The target is a gene transfer agent family protein from Alphaproteobacteria.

Target sequence: MSGMVIHERGDVLLILGERRVHLRPTFAALAAIEQARAPLMTLVHEASEGRPTLSDMALVFHHCWLLDKGDERPAIEAIGEMIVAAGLMAPLHSYRALLAAILGGHDADKG

Starting minibinder sequence: MTPKEKKYVRLDGIVLKLMLELYKLRKAYRASGGDPGIMKQIREVQAKIAKYSALTEAAFAAL

The two are predicted to dock like this:
Amino acid sequence: MSGMVIHERGDVLLILGERRVHLRPTFAALAAIEQARAPLMTLVHEASEGRPTLSDMALVFHHCWLLDKGDERPAIEAIGEMIVAAGLMAPLHSYRALLAAILGGHDADKG
Amino acid sequence: MTPKEKKYVRLDGIVLKLMLELYKLRKAYRASGGDPGIMKQIREVQAKIAKYSALTEAAFAAL
Repeated sequence: MSGMVIHERGDVLLILGERRVHLRPTFAALAAIEQARAPLMTLVHEASEGRPTLSDMALVFHHCWLLDKGDERPAIEAIGEMIVAAGLMAPLHSYRALLAAILGGHDADKG
Repeated sequence: MTPKEKKYVRLDGIVLKLMLELYKLRKAYRASGGDPGIMKQIREVQAKIAKYSALTEAAFAAL
């Protein structure tokens, strides 16, 4: 069973060590990802082939990062270091969940 | 990677491939005006997603 944690607005939970971060794939976030990298379907394809990169995960997390009041959005490089420090498996799980939400895998919310 | 991590990564990739296939099928279904043959394929892929998602979550929990 998918353990995807979907908030009311399609949010995905990312756990980086002791940090708990909600990721929201807003239009603005997705547009920024595509501007910086490639069409989202390219990222989905690469991830589906077992080849997600640390850089791509950090980029996607950076733009989808929901900020608490008063917090600054971490730089992509800082997020990359957090992923390395936390270990790859939990971030990879959240990355897959986020890509699935972007593809409309969250249709389960509509019943 | 450990064997458990390799299993998880393999299963995760399968689920994402199936979700990409589902996305393509939904697009084709709309373009066809609701072709029942495509809907049958959608249902089959949805069943596989349910199966492999459960396996993937079990594999992740076992890490």

All structures and binding changes described here are computational predictions, not experimental observations.

The first mutant, Lys17→Glu in the binder's first helix, underperforms the starting design in silico. Lys17 lies against the target's Ser48 and Glu49 and forms a salt bridge with the latter, whereas the mutant cannot be placed reliably on the target. Repulsion between the new carboxylate and Glu49 is a plausible cause. The starting design remains the incumbent.

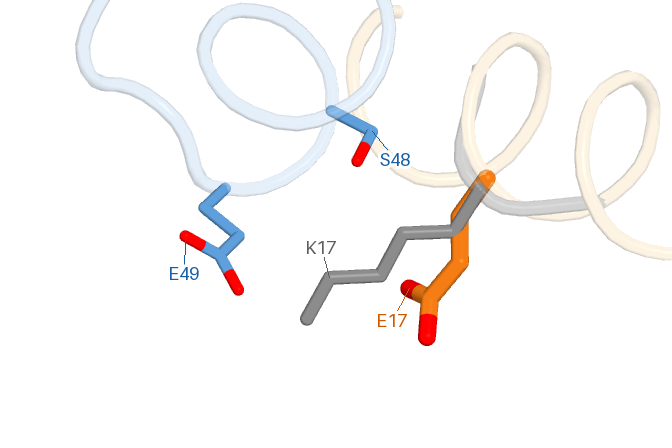
Lys17→Glu beside target Ser48 and Glu49, with the old side chain in gray, the new one in orange and target residues in blue. In every panel, a dashed line is a polar contact in that particular model; only those that persist from model to model count as bonds in the text.

Ala54→Leu, in the second helix, leaves predicted binding essentially unchanged. Neither side chain makes a lasting contact with the target, so the added hydrophobic bulk seems to have nothing to engage. Ala54 stays.

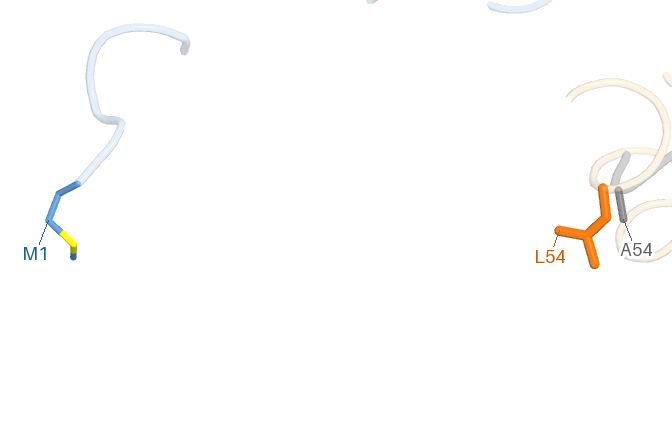
Ala54→Leu, shown with target Met1.

Tyr8→Phe, in the first helix, is predicted to stabilize the complex greatly. Tyr8 rests against target Met89, Leu92 and His93 and hydrogen bonds to both the side chain and backbone of His93. Phenylalanine keeps the Met89 and His93 contacts but gives up the rest, and binder Lys17 loses its salt bridge to target Glu49 in this model. Lost contacts do not account for a gain, but the hydroxyl may cost more to strip of water than its hydrogen bonds repay. This mutant becomes the incumbent.

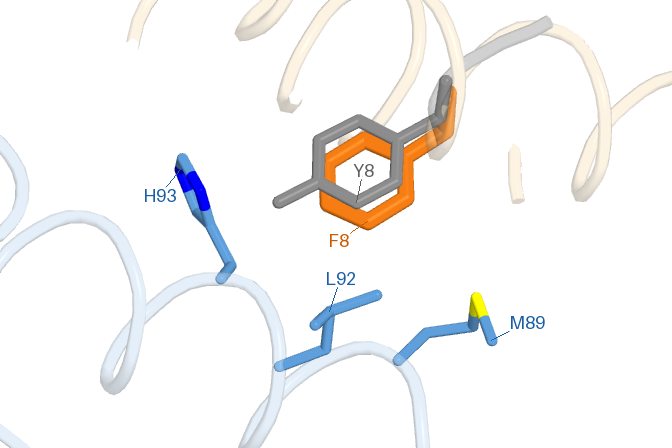
Tyr8→Phe among target Met89, Leu92 and His93.

With Phe60→Leu in the second helix, the complex is predicted to be less stable than the incumbent's. The phenyl ring spans target Ala90 and His93, while leucine reaches only His93. A smaller, branched side chain probably covers this surface less well than a flat ring, and Phe60 is retained.

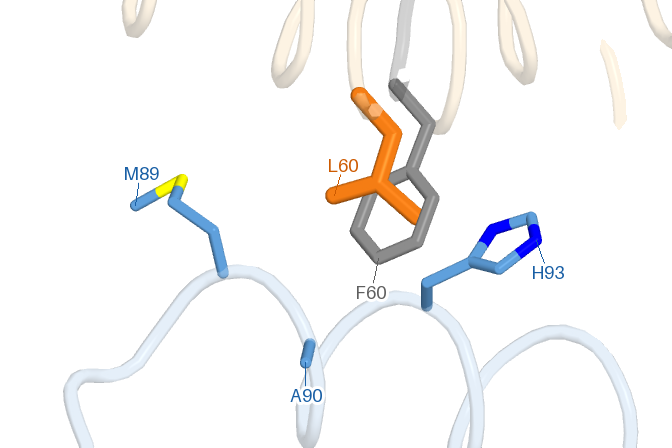
Phe60→Leu with target Met89, Ala90 and His93.

The first-helix mutant Asp12→Gln underperforms in silico and is set aside. In the incumbent, Asp12 hydrogen bonds to target His93 and forms a salt bridge with target Arg96. Glutamine touches both and bonds to the His93 backbone, while binder Met19 gains contact with target Leu103. One reading is that glutamine surrenders the charge pairing while still bringing a polar group into the interface.

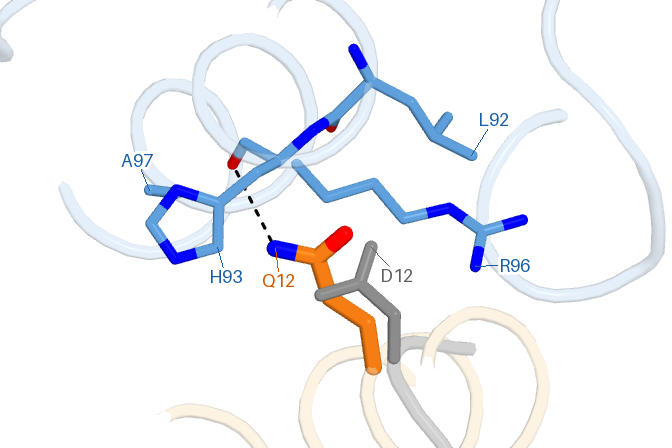
Asp12→Gln near target Leu92, His93, Arg96 and Ala97.

Further along the first helix, Tyr23→Trp makes no appreciable difference to the prediction. Either ring sits against target Met41 and Leu103, so the larger indole finds no new partner. The incumbent keeps its tyrosine.

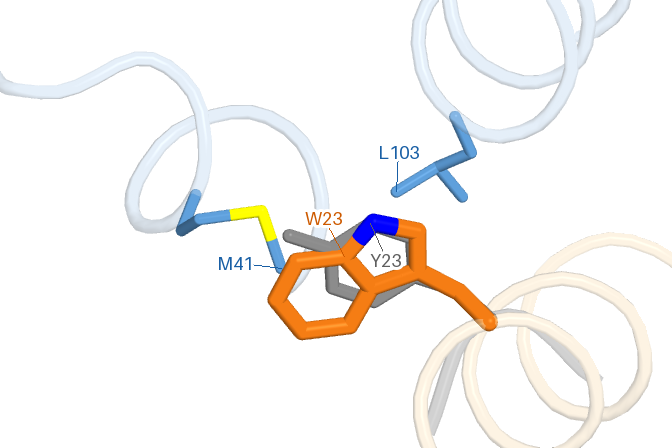
Tyr23→Trp next to target Met41 and Leu103.

Asp12→Val outperforms the incumbent in silico. The hydrogen bond to target His93 and the salt bridge to target Arg96 give way to nonpolar contact with Leu92 and Arg96. Other binder residues also pick up target partners: Phe8 meets Leu92, Leu16 meets Arg96 and Met19 meets Leu103. Since glutamine also loses the salt bridge but fares worse, the site appears to reward a compact hydrophobe that can lie beside leucine and the aliphatic stem of arginine. Val12 joins Phe8 in the new incumbent.

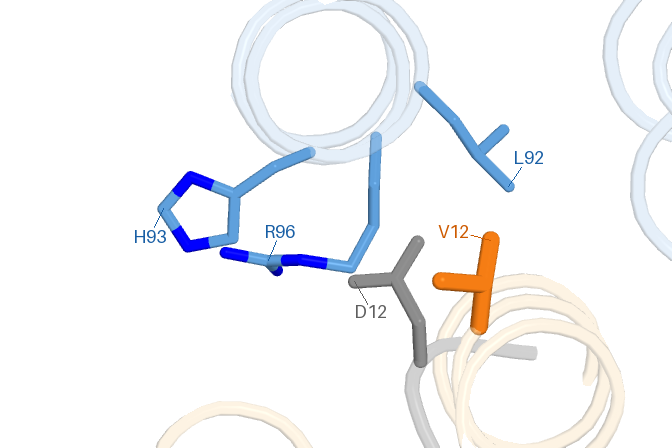
Asp12→Val with target Leu92, His93 and Arg96.

The Lys17→Ala mutant performs on a par with the incumbent in silico and is not adopted. In the incumbent's model, Lys17 contacts target Ser48 and once again pairs with target Glu49, whereas alanine only grazes Ser48. The salt bridge therefore seems to add little, which suggests that the earlier glutamate suffers from its negative charge more than from the absence of lysine.

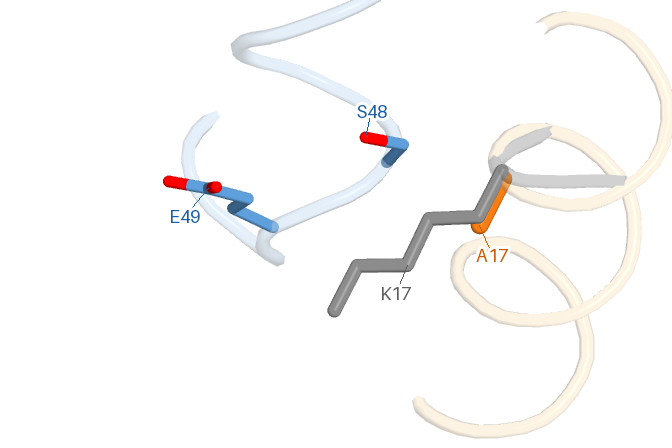
Lys17→Ala beside target Ser48 and Glu49.

Leu20→Lys, in the first helix, is predicted neither to stabilize nor to destabilize the complex. Leucine lies against target Met41, Val44 and His45. Lysine preserves the Met41 and Val44 contacts and hydrogen bonds to target His45 and Ser48. Its methylene chain may stand in for leucine, with the new bonds roughly offsetting the cost of partly burying a charge. Leu20 remains.

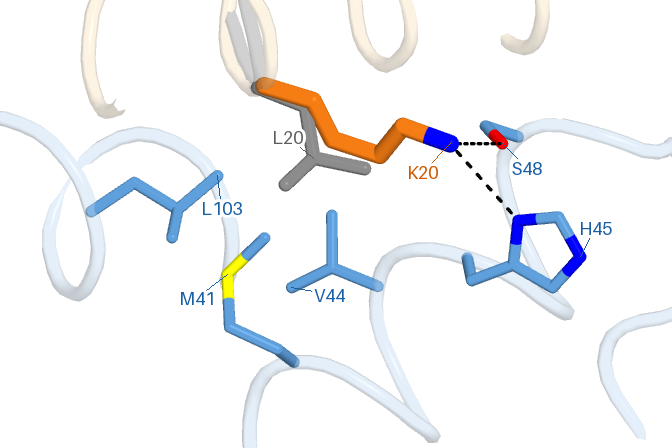
Leu20→Lys among target Met41, Val44, His45, Ser48 and Leu103.

At the neighboring position, Met19→His is predicted to stabilize the complex. Methionine touches target Ala100 and Leu103, and histidine keeps only Ala100, so the contacts do not explain the improvement. His19 is carried forward with Phe8 and Val12.

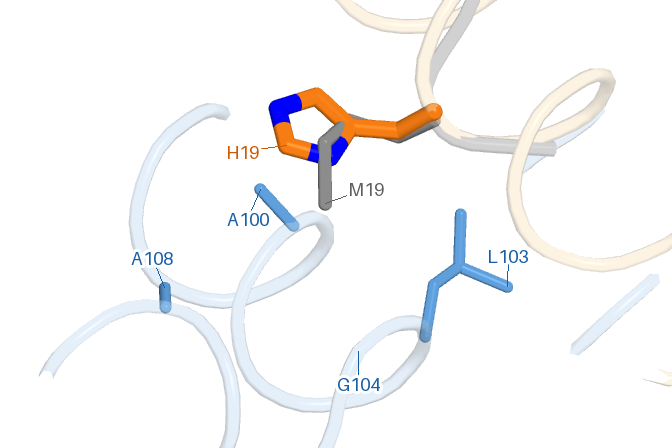
Met19→His with target Ala100, Leu103, Gly104 and Ala108.

Predicted stability holds level with Lys6→Gln, near the start of the first helix. Neither residue engages the target consistently, which fits a position where charge matters little to the interface. The edit is not kept.

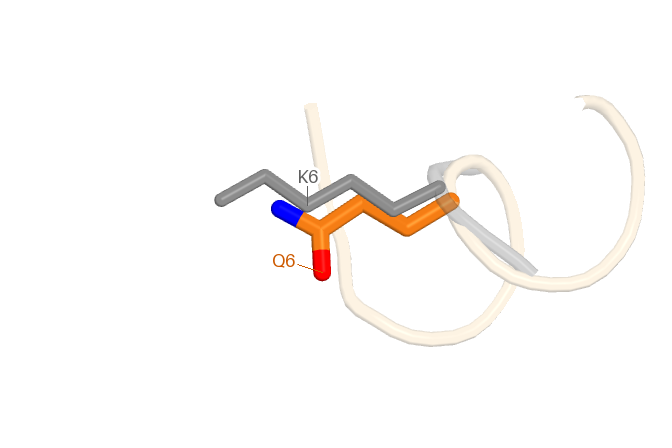
Lys6→Gln, with no target residue near enough to be drawn.

Phe60→Tyr roughly matches the incumbent in silico. Tyrosine retains the ring's contacts with target Ala90 and His93 and extends to Met89. Set beside the leucine mutant, this suggests that the aromatic ring is what counts and that a hydroxyl is merely tolerated here. Phe60 stays in place.

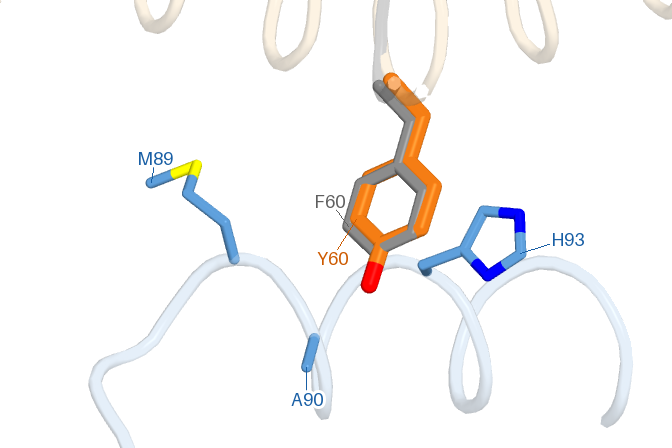
Phe60→Tyr alongside target Met89, Ala90 and His93.

Phe60→Ser is predicted to destabilize the complex severely. Serine still touches target His93 but not Ala90, and binder Glu57 no longer rests against His93. Removing the ring probably uncovers this patch and loosens the fit around it, a harsher version of the loss with leucine. The incumbent is unchanged.

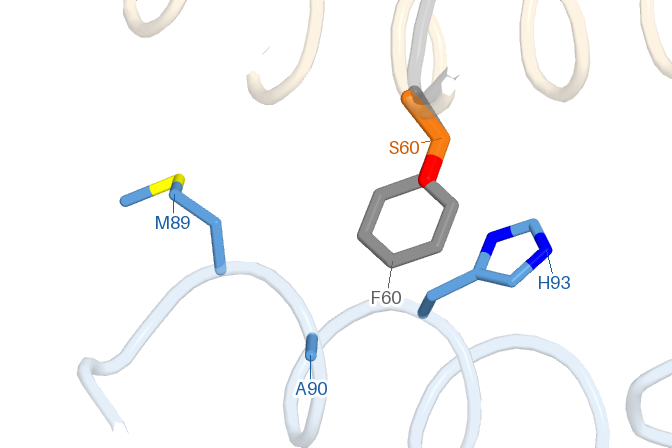
Phe60→Ser near target Met89, Ala90 and His93.

In the middle of the first helix, Leu16→Ser underperforms by a wide margin in silico. Leu16 nestles among target Ala47, Ser48, Arg96 and Leu99, bridging stretches that are far apart in the target's sequence. With serine, no dependable binding arrangement emerges. The leucine is likely a central hydrophobic anchor that a small polar residue cannot replace, and it is kept.

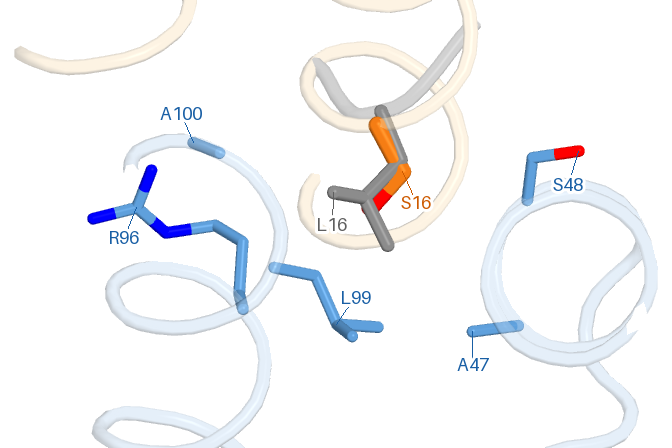
Leu16→Ser, overlaid on the incumbent's pose, with target Ala47, Ser48, Arg96, Leu99 and Ala100.

Lys17→Arg has little effect on computed binding. Arginine keeps the contact with target Ser48 and trades lysine's salt bridge with Glu49 for a hydrogen bond to the Ser48 backbone. With lysine, alanine and arginine all comparable, no particular polar bond seems necessary here, and Lys17 is retained.

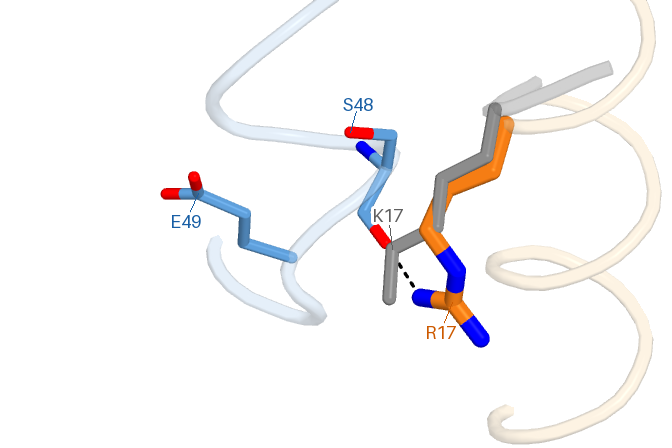
Lys17→Arg next to target Ser48 and Glu49.

Gly13→Asp, in the first helix, brings a large predicted destabilization and is discarded. Glycine only brushes target Ala47 and Ser48. Aspartate presses against Ser48 and hydrogen bonds to the backbone of target Gly50. Meanwhile, binder Leu20 gains contact with target His45, and binder Lys17 loses its salt bridge to target Glu49. The likely trouble is crowding where the helix passes close to the target, a negative charge near Glu49, or both; this mutant cannot separate them.

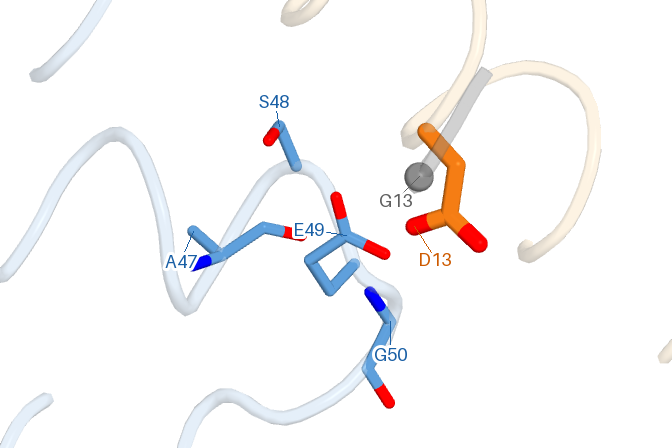
Gly13→Asp with target Ala47, Ser48, Glu49 and Gly50.

The Glu5→Gln mutant comes out about even with the incumbent in silico. Both side chains lean on target Met89 from the start of the first helix, so that contact apparently does not depend on charge. Glu5 stays.

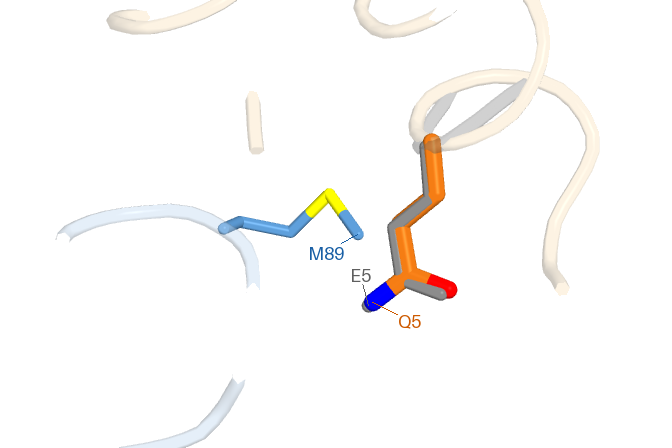
Glu5→Gln beside target Met89.

Leu22→Arg, later in the same helix, is neutral in the predictions. Leucine has no persistent target partner, and arginine just skims target Gly104 and Gly105, presumably too lightly to matter. The edit is not carried forward.

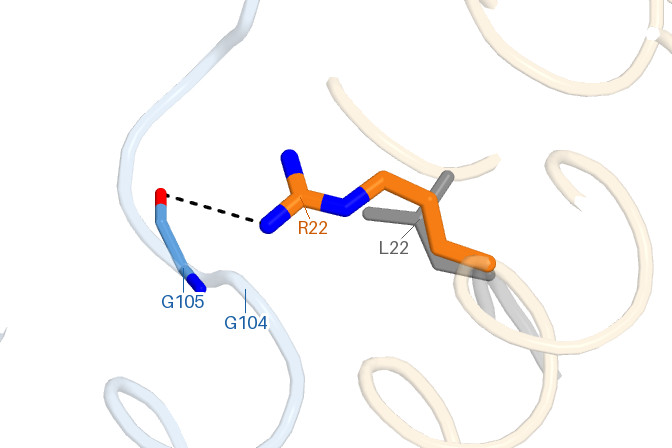
Leu22→Arg near target Gly104 and Gly105.

Leu20→Tyr is predicted to destabilize the complex. In the current incumbent, Leu20 sits against target Val44 and Leu103, while tyrosine contacts Met41 instead. The rigid ring may fit poorly in a space that accepts leucine or a flexible lysine, both of which reach Val44. Leu20 is retained.

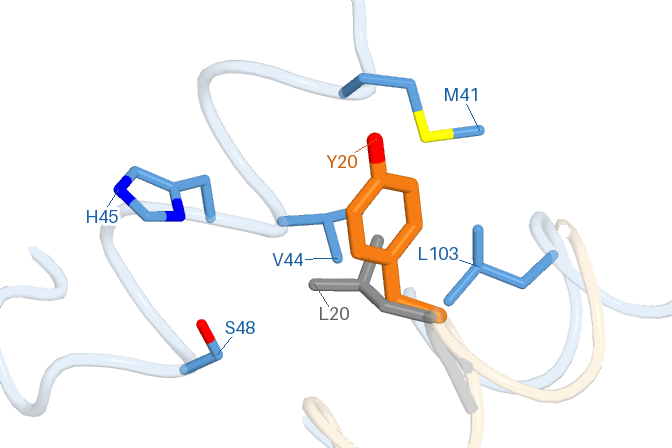
Leu20→Tyr among target Met41, Val44, His45, Ser48 and Leu103.

The best design overall carries Tyr8→Phe, Asp12→Val and Met19→His. It far outperforms the starting design in silico, and its interface is modelled with confidence.

Final sequence: MTPKEKKFVRLVGIVLKLHLELYKLRKAYRASGGDPGIMKQIREVQAKIAKYSALTEAAFAAL

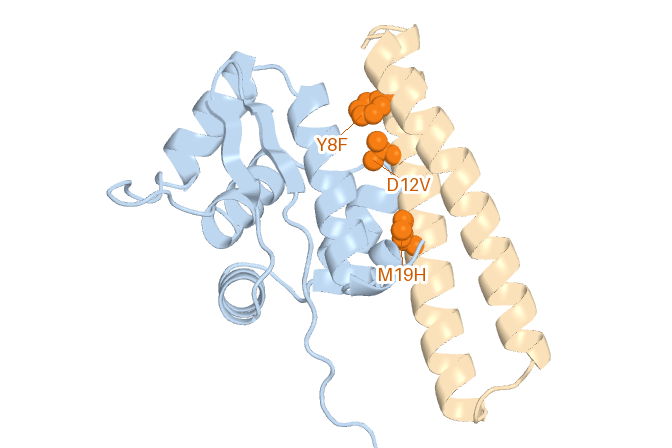
The whole final complex, with the target in pale blue, the binder in pale orange and the side chains that differ from the start as orange spheres.

For this target, the predictions favor a largely nonpolar face along the binder's first helix. Position 8 does best with a ring lacking the hydroxyl, set against target Met89, Leu92 and His93. Position 12 favors a compact hydrophobe beside target Leu92 and Arg96, even at the expense of a salt bridge. Position 16 appears to need a hydrophobic anchor such as leucine, and position 20 an aliphatic chain that reaches target Val44. Histidine is preferred to methionine at position 19, by target Ala100, for reasons that remain unclear. On the second helix, position 60 calls for an aromatic ring, phenylalanine or tyrosine, over target Ala90 and His93.

The predictions weigh most heavily against serine at binder position 16 or 60 and aspartate in place of Gly13. They also disfavor glutamate at 17, glutamine at 12, tyrosine at 20 and leucine at 60. The edits tried at 5, 6, 22, 23 and 54 make little difference. Overall, close nonpolar fit appears to do more for predicted binding than added hydrogen bonds or salt bridges.